The target was a bacterial DNA alkylation repair enzyme, or possibly one domain of it: MVDTTAPQIVGDYLYQHQEKLPLLFNYLHSSDLWERRIAIVATWTFIKHDEFAPTLKIAKLLLGDKHDLIHKAIGWMLREVYKKDANICKNFLRENYTQLPRTTLRYAIERMPESERLRYLKKEF

The starting binder was a nanobody, numbered straight along its chain: QVQLVESGGGLVQSGDSLRLSCTASGRTDLIIEMGWYRQAPGKRRELVADIDFFGFTNYADSVKGRFTISRDNTKDTVYLQMNSLKPEDTAVYYCNAFYYLDLENYWGKGTQVTVSS

Predicted structure:
């Protein structure tokens, strides 16, 4: 059973000790699904402080992950980036479009206006 | 899993206020976000307001300054205070929870809000 506070605890620690961010590479390479999920979700604290680089870096490294829950978690974090700075999210989607799982794309664009969301689904941006 | 029960909908006049509430039960400690969406006939369901695990709120532009989302001390119940209601606010309002275990949205059955004249 995964506790929703675990990613927050890791995220808060790393925010206070940003030289330790490379520790997320251990989580994102783990054979344990929940540890890989912590790697991306721990970056949520950074998004709340308008710091997007940790999320974008970890998201890119996880784009090849096969598990649907990782696809959803990446998409969720990109949606959180969108809420703070839509252009940063859009640039990431454009630059990585062919590597995005469809679930990741659908989650990331969920808050877009309908006409724009449809353009992203069709690669018409 | 999580279940959501809404209350507080009804028929009101333009300019009136309503307060919706939604209580979650089940594994509520795994809820990431709770919020309100609405759907008018022939329209896509749209976000009205949400509040996340950290307490940050988000609002649709059409309701900013008129609606306020809040949460009780237990974080199991969210409220939508709807002031200065307009006929355009007429819709079915759905409580939503985004659940950490499966990263899926869960929905209440909806409550009708109708704003006349």
């Amino acid at each position: 059973m995964v506790d929703t506070t675990a990613p927050q605890i890791v995220g808060d620690y790393l925010y206070q000790h940003q030289e330790k961010l490379p520790l997320l590479f251990n989580y994102l390479h783990s054979s344990d699904l929940w540890e890989r999920r912590i790697a991306i979700v721990a970056t949520w604290t950074f998004i709340k402080h308008d710091e997007f680089a940790p999320t974008l870096k970890i998201a890119k490294l996880l784009l090849g992950d096969k598990h649907d829950l990782i696809h959803k978690a990446i998409g969720w974090m990109l949606r959180e980036v969108y809420k703070k700075d839509a252009n940063i999210c859009k640039n990431f989607l454009r630059e990585n479009y062919t590597q995005l799982p469809r679930t990741t794309l659908r989650y990331a664009i969920e808050r877009m206006p309908e006409s724009e969301r449809l353009r992203y689904l069709k690669k018409e941006f | 899993q999580v279940q959501l029960v809404e209350s507080g909908g009804g028929l009101v006049q333009s300019g009136d206020s309503l307060r919706l509430s939604c209580t979650a039960s089940g594994r509520t400690d795994l809820i990431i976000e709770m919020g309100w969406y609405r759907q008018a006939p022939g329209k896509r369901r749209e976000l009205v307001a949400d509040i996340d695990f950290f307490g940050f709120t988000n609002y649709a532009d059409s309701v900013k300054g008129r609606f306020t989302i809040s949460r009780d001390n237990t974080k199991d119940t969210v409220y939508l205070q709807m002031n200065s209601l307009k006929p355009e606010d007429t819709a079915v309002y759905y409580c939503n929870a985004f659940y950490y275990l499966d990263l899926e949205n869960y929905w209440g059955k909806g409550t009708q809000v109708t704003v006349s004249s």

All structures and outcomes here were computed, so every statement about binding is a prediction and not a measurement.

The first mutant carried the swaps F53Q, F54W and F98Y. In the binder's CDR2, F53 had rested on the target's Q8 and W44, and F54 on W44 and K48, while F98 in CDR3 lay against W76 and Y107. It ranked worse than the starting design, which remained the template for further swaps. No reliable pose emerged, so the contacts offered no explanation.

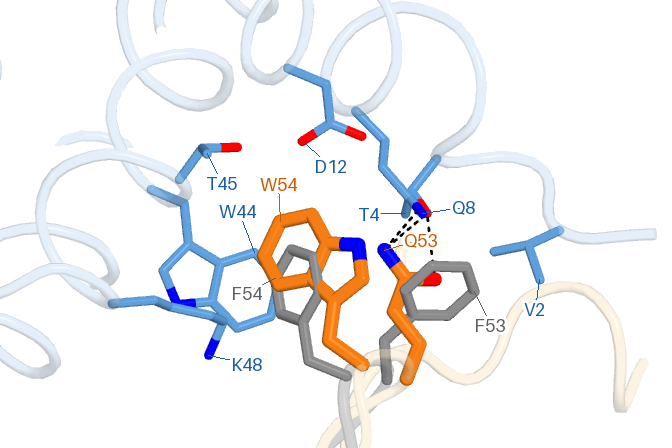
Binder swaps F54W and F53Q near the target's Q8, W44 and K48, with old side chains gray, new ones orange and target residues blue. These views use one predicted model apiece and draw its polar contacts as dashes; the text counts only contacts that most of the models share.

Next came F54Y and F56L, at two CDR2 rings that both touched the target's K48. The ranking was essentially unchanged, and the template stayed. Y54 kept W44 and K48, reached Q8 and hydrogen-bonded to T45, whereas L56 only grazed K48. A gain may have offset a loss, or neither swap mattered much.

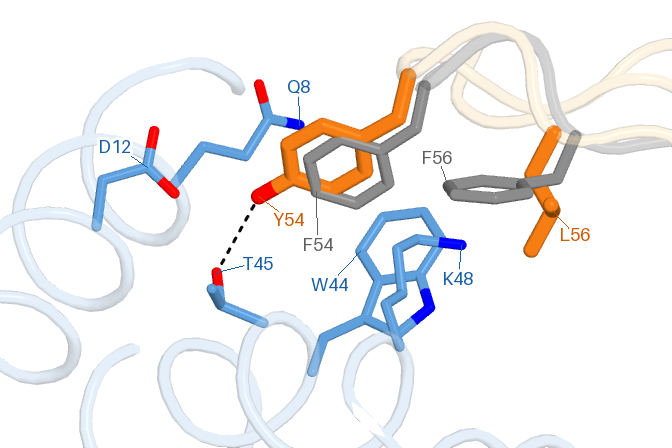
F54Y and F56L beside the target's W44, T45 and K48.

Another mutant combined D50N, F56W and Y100H. The binder's D50, in CDR2, had formed a salt bridge with the target's R111, and F56 had leaned on K48. Y100 in CDR3 had covered T4, R37 and W76, with a backbone hydrogen bond to R37. This one ranked far worse and could not be placed with confidence. Removing the charge that faced R111 was one possible cause.

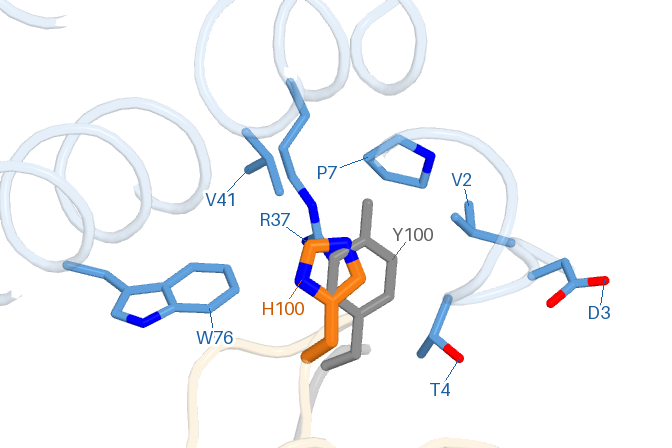
Y100H, overlaid on the template's pose, near the target's T4, R37 and W76.

L30N and D102G altered a CDR1 leucine touching the target's T4 and a CDR3 aspartate whose backbone bonded to K72. The pair ranked far worse, with no dependable pose. Glycine can still make backbone bonds, but its flexibility may have loosened CDR3.

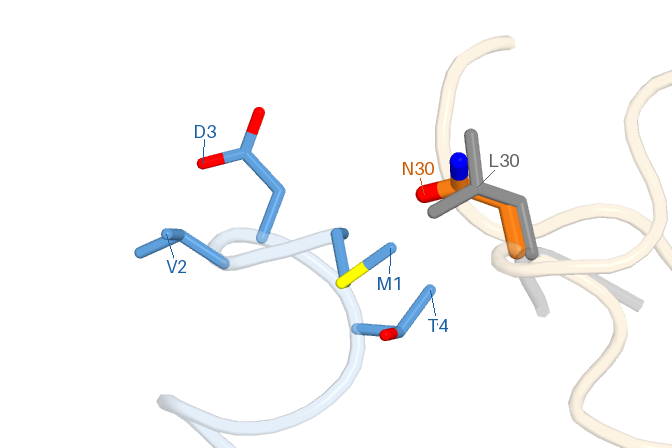
L30N beside the target's M1 through T4.

F53Y, D102R and L103F followed. Binder F53 had sat on the target's Q8 and W44, and D102 had bonded to K72. L103, in CDR3, had nestled among R37, K72, A73 and W76, its backbone bonded to Y107. The mutant ranked far worse, and its placement was uncertain. An arginine near K72 could have been repelled, or a phenylalanine could have crowded the leucine's niche.

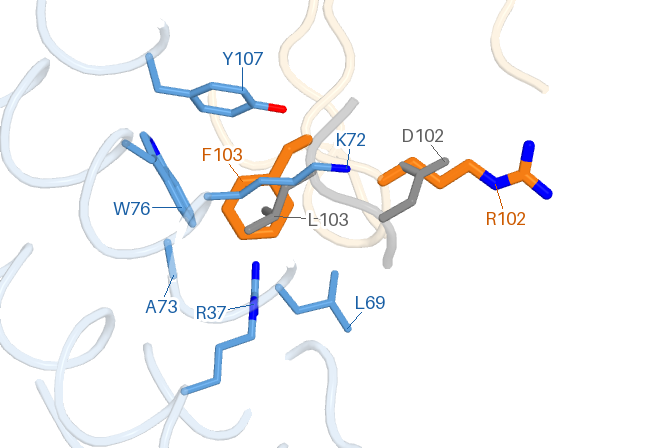
L103F and D102R near the target's K72, A73, W76 and Y107.

R27I changed a CDR1 residue with no lasting target contact. It came with D52L in CDR2, where the aspartate had touched the target's W44 and paired with K48, despite lying near the like-charged E80. Together they ranked far worse. Without a credible pose, the lost salt bridge was only a suspect.

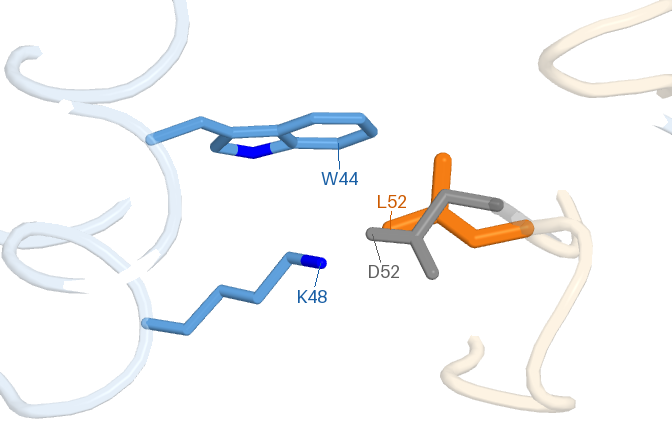
D52L next to the target's W44 and K48.

D52Y replaced the same partner of K48, while Y100R replaced the binder ring lying over the target's T4, R37 and W76. Again the mutant ranked far worse and found no convincing pose. It had given up an acid and added a positive charge near R37, both plausibly unwelcome among basic target residues.

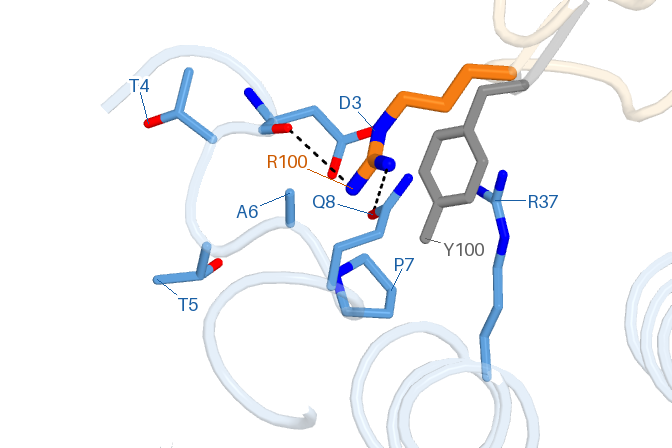
Y100R near the target's T4, Q8 and R37.

Then came I32V, F53Y and F56D. In CDR1, I32 had touched the target's W44 and W76; in CDR2, F53 had met Q8 and W44, and F56 had met K48. This mutant ranked far better and became the template. V32 and Y53 kept their predecessors' partners, while D56 stayed against K48 and added a salt bridge to it. Matching the lysine's charge was the likeliest benefit, though no swap was tested alone.

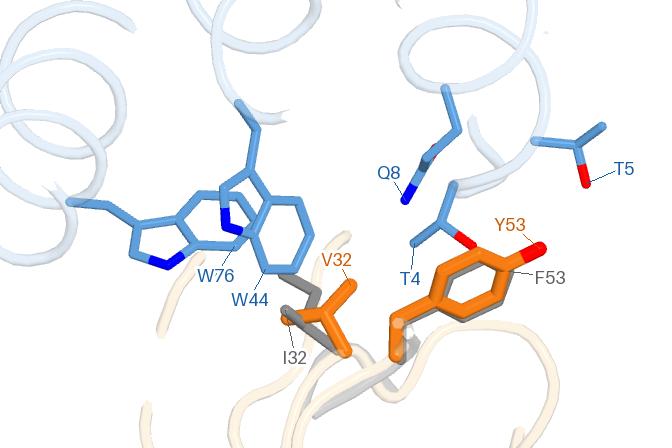
I32V and F53Y with the target's Q8, W44 and W76.

On that template, F54N removed the binder ring lying on the target's W44 and K48, and D56E lengthened the acid paired with K48. The result ranked worse. N54 hardly reached K48 and left W44, and E56 touched K48 without a salt bridge. New contacts elsewhere, including one from binder D50 to target K83, apparently did not compensate.

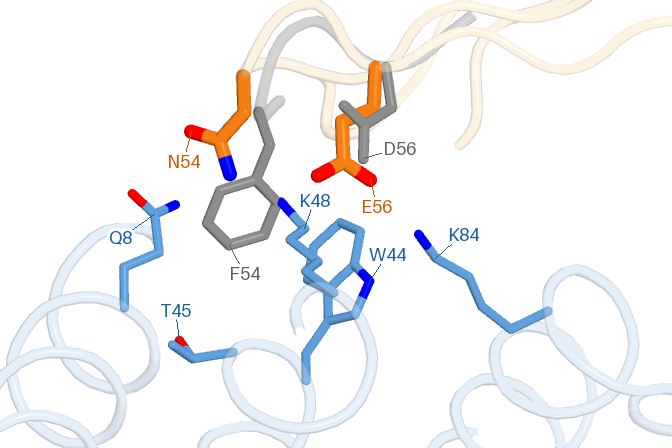
F54N and D56E near the target's W44 and K48.

L30Y, D52F and L103F put rings into all three CDRs. L30 had only brushed the target's V2 and T4, D52 had paired with K48, and L103 had fitted against K72, A73 and W76. The mutant ranked far worse, with no trustworthy pose. Blame could not be assigned, although L103F and the loss of D52 had each appeared in earlier setbacks.

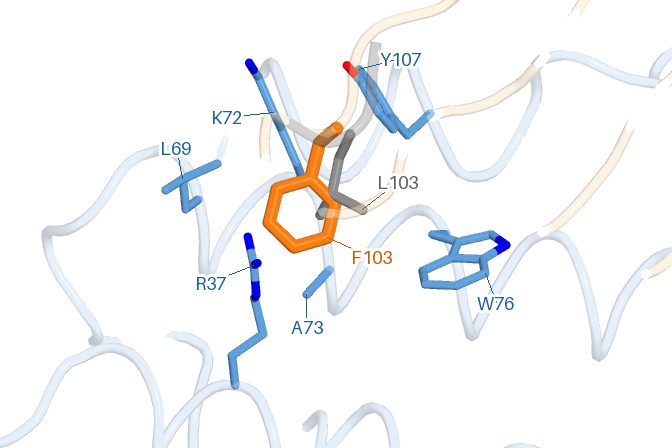
L103F, overlaid on the template's pose, among the target's K72, A73 and W76.

E33Q and N58D were tried together. In CDR1, E33 had formed salt bridges with the target's K83 and R111 but sat close to the acidic E80; N58 in CDR2 had no regular partner. This design ranked better and took over as the template. Q33 made only glancing contacts, while D58 touched K83 and paired with R111. In effect the negative charge had moved, probably keeping the attraction to R111 while easing repulsion from E80.

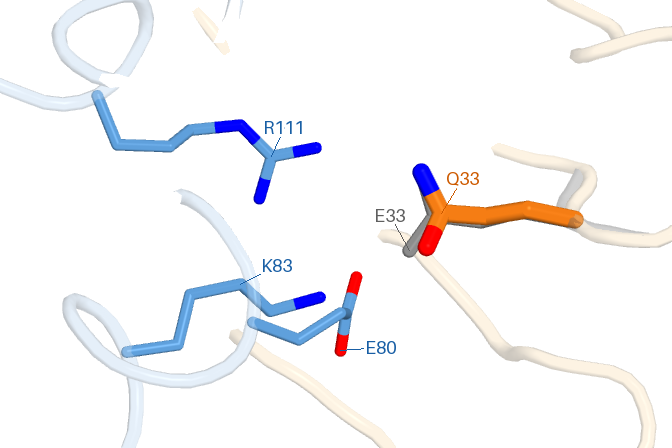
E33Q facing the target's E80, K83 and R111.

L30G and Y100Q trimmed two hydrophobic binder side chains. L30 had touched the target's T4, and Y100 had spread across V2, T4, P7, R37, V41 and W76. The mutant ranked better, and both swaps were carried forward. G30 had no consistent contact, while Q100 kept the backbone bond to R37 and gained a hydrogen bond to Q8. Binder F54 now reached T45 and L103 reached L69, though L101 lost its backbone bond to R37. A well-placed polar bond, or a small resettling of the loops, may have outweighed the lost packing.

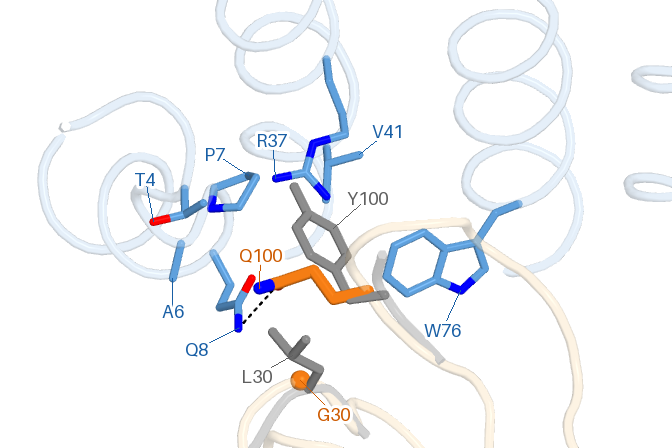
Y100Q and L30G near the target's T4, Q8 and R37.

D52V and Q100I replaced the binder's links to the target's K48 and Q8 with branched hydrocarbons. They ranked far worse. V52 kept only W44, and I100 touched W76 and held the backbone bond to R37 but lost Q8. Binder D56 also abandoned K48 for K84, so leaving K48 without either acid probably contributed.

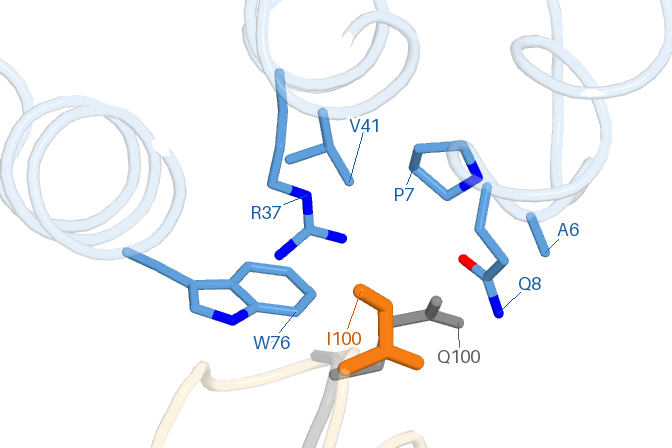
Q100I near the target's Q8, R37 and W76.

D50Y and E104P each removed a salt bridge, from CDR2 to the target's R111 and from CDR3 to K72. The ranking was far worse, and no firm pose was found. Besides the lost charges, proline may have distorted CDR3.

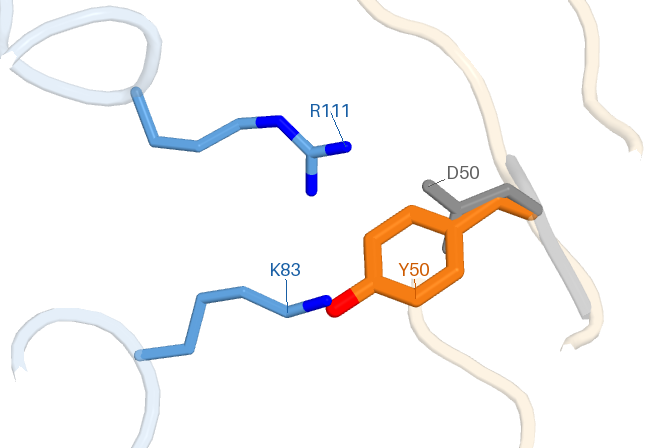
D50Y, overlaid on the template's pose, beside the target's K83 and R111.

D56S, D58Y and F98L changed the binder acids paired with the target's K48 and R111, along with the ring on W76 and Y107. This mutant ranked worse. S56 still touched K48 and Y58 lay on K83, but both salt bridges were gone, and L98 kept only W76. Those losses seemingly outweighed gains such as a hydrogen bond from binder Q33 to target E80.

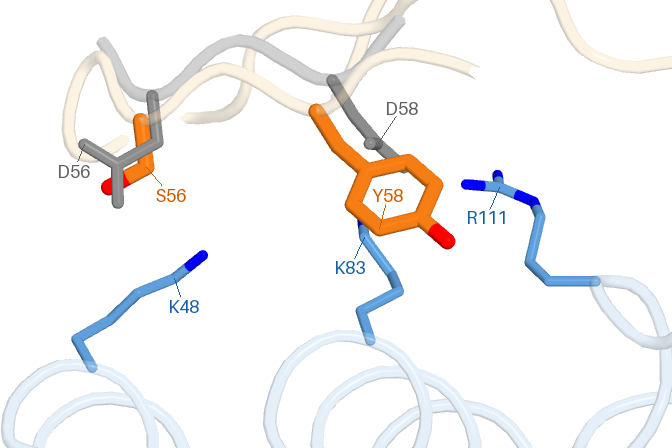
D58Y and D56S with the target's K48, K83 and R111.

D52E, F98Y and Q100Y altered the binder residues that met the target's W44 and K48, W76 and Y107, and Q8 and R37, respectively. Though two swaps were conservative and one restored the original residue, the mutant ranked far worse. E52 kept its charge but not the salt bridge to K48, suggesting that length mattered too. Y98 lost Y107, and Y100 regained broad packing at the expense of the Q8 bond.

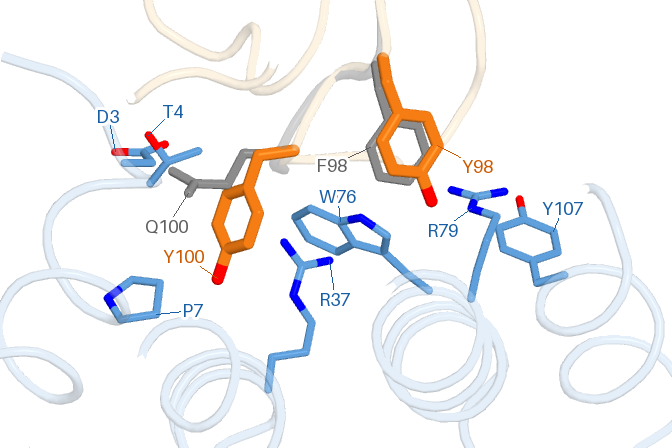
Q100Y and F98Y near the target's R37, W76 and Y107.

F54W enlarged the binder ring on the target's W44, T45 and K48, and F98R put a charge in place of the ring on W76 and Y107. The pair ranked far worse. W54 kept those partners, added Q8 and hydrogen-bonded to D12, but R98 lost Y107 and sat near the positive R79. Binder D50 also traded R111 for K83, and V32 left W44. Repulsion at position 98 was a plausible cause, though the bulkier tryptophan may have shifted the fit.

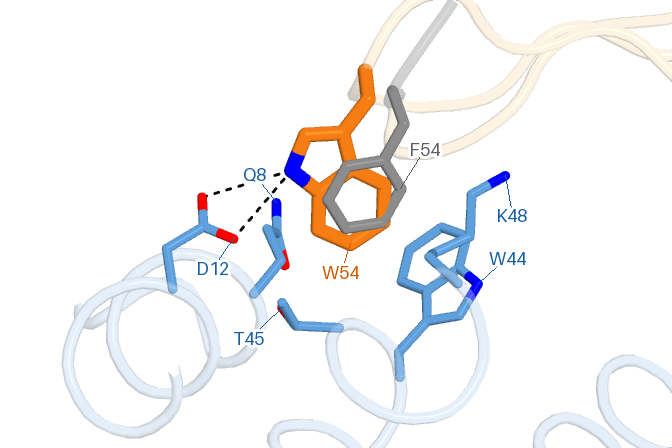
F54W beside the target's D12, W44 and K48.

The best design overall was therefore the template carrying L30G, I32V, E33Q, F53Y, F56D, N58D and Y100Q. It ranked far better than the start, with a confidently predicted interface: QVQLVESGGGLVQSGDSLRLSCTASGRTDGIVQMGWYRQAPGKRRELVADIDYFGDTDYADSVKGRFTISRDNTKDTVYLQMNSLKPEDTAVYYCNAFYQLDLENYWGKGTQVTVSS

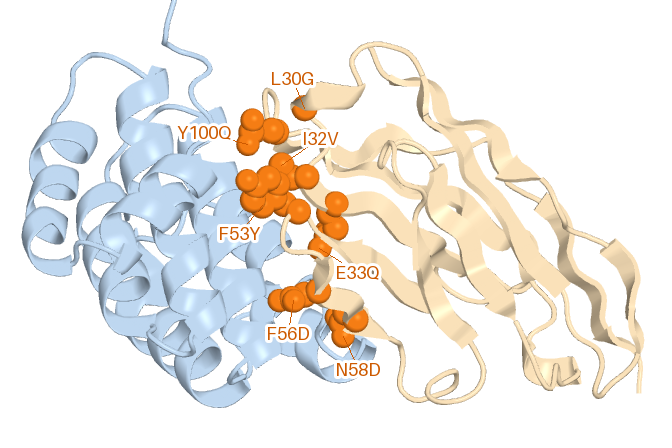
The final complex, with the target pale blue, the binder pale orange and side chains that differ from the start as orange spheres.

For this target, the predictions favored acids facing its basic residues: binder D52 and D56 at K48, D50 and D58 at R111, and E104 at K72. Aspartate reached K48 as a salt bridge where glutamate did not, and a neutral residue at 33 seemed to suit the neighborhood of the target's E80.

They also favored hydrophobic cover for the target's two contacted tryptophans at the center of the site, W44 and W76. The binder supplied valine at 32, tyrosine at 53, phenylalanine or tyrosine at 54, phenylalanine at 98 and leucine at 103. Around these, binder Q100 bonded to target Q8, L101 covered W34, and the framework's Y37, R44 and L47 met E110, E114 and R111.

The predictions argued against replacing binder D50, D52 or F98, enlarging L103, or putting arginine in CDR3 near the target's R37, K72 or R79. Since every mutant combined swaps, these preferences remained inferences from recurring patterns.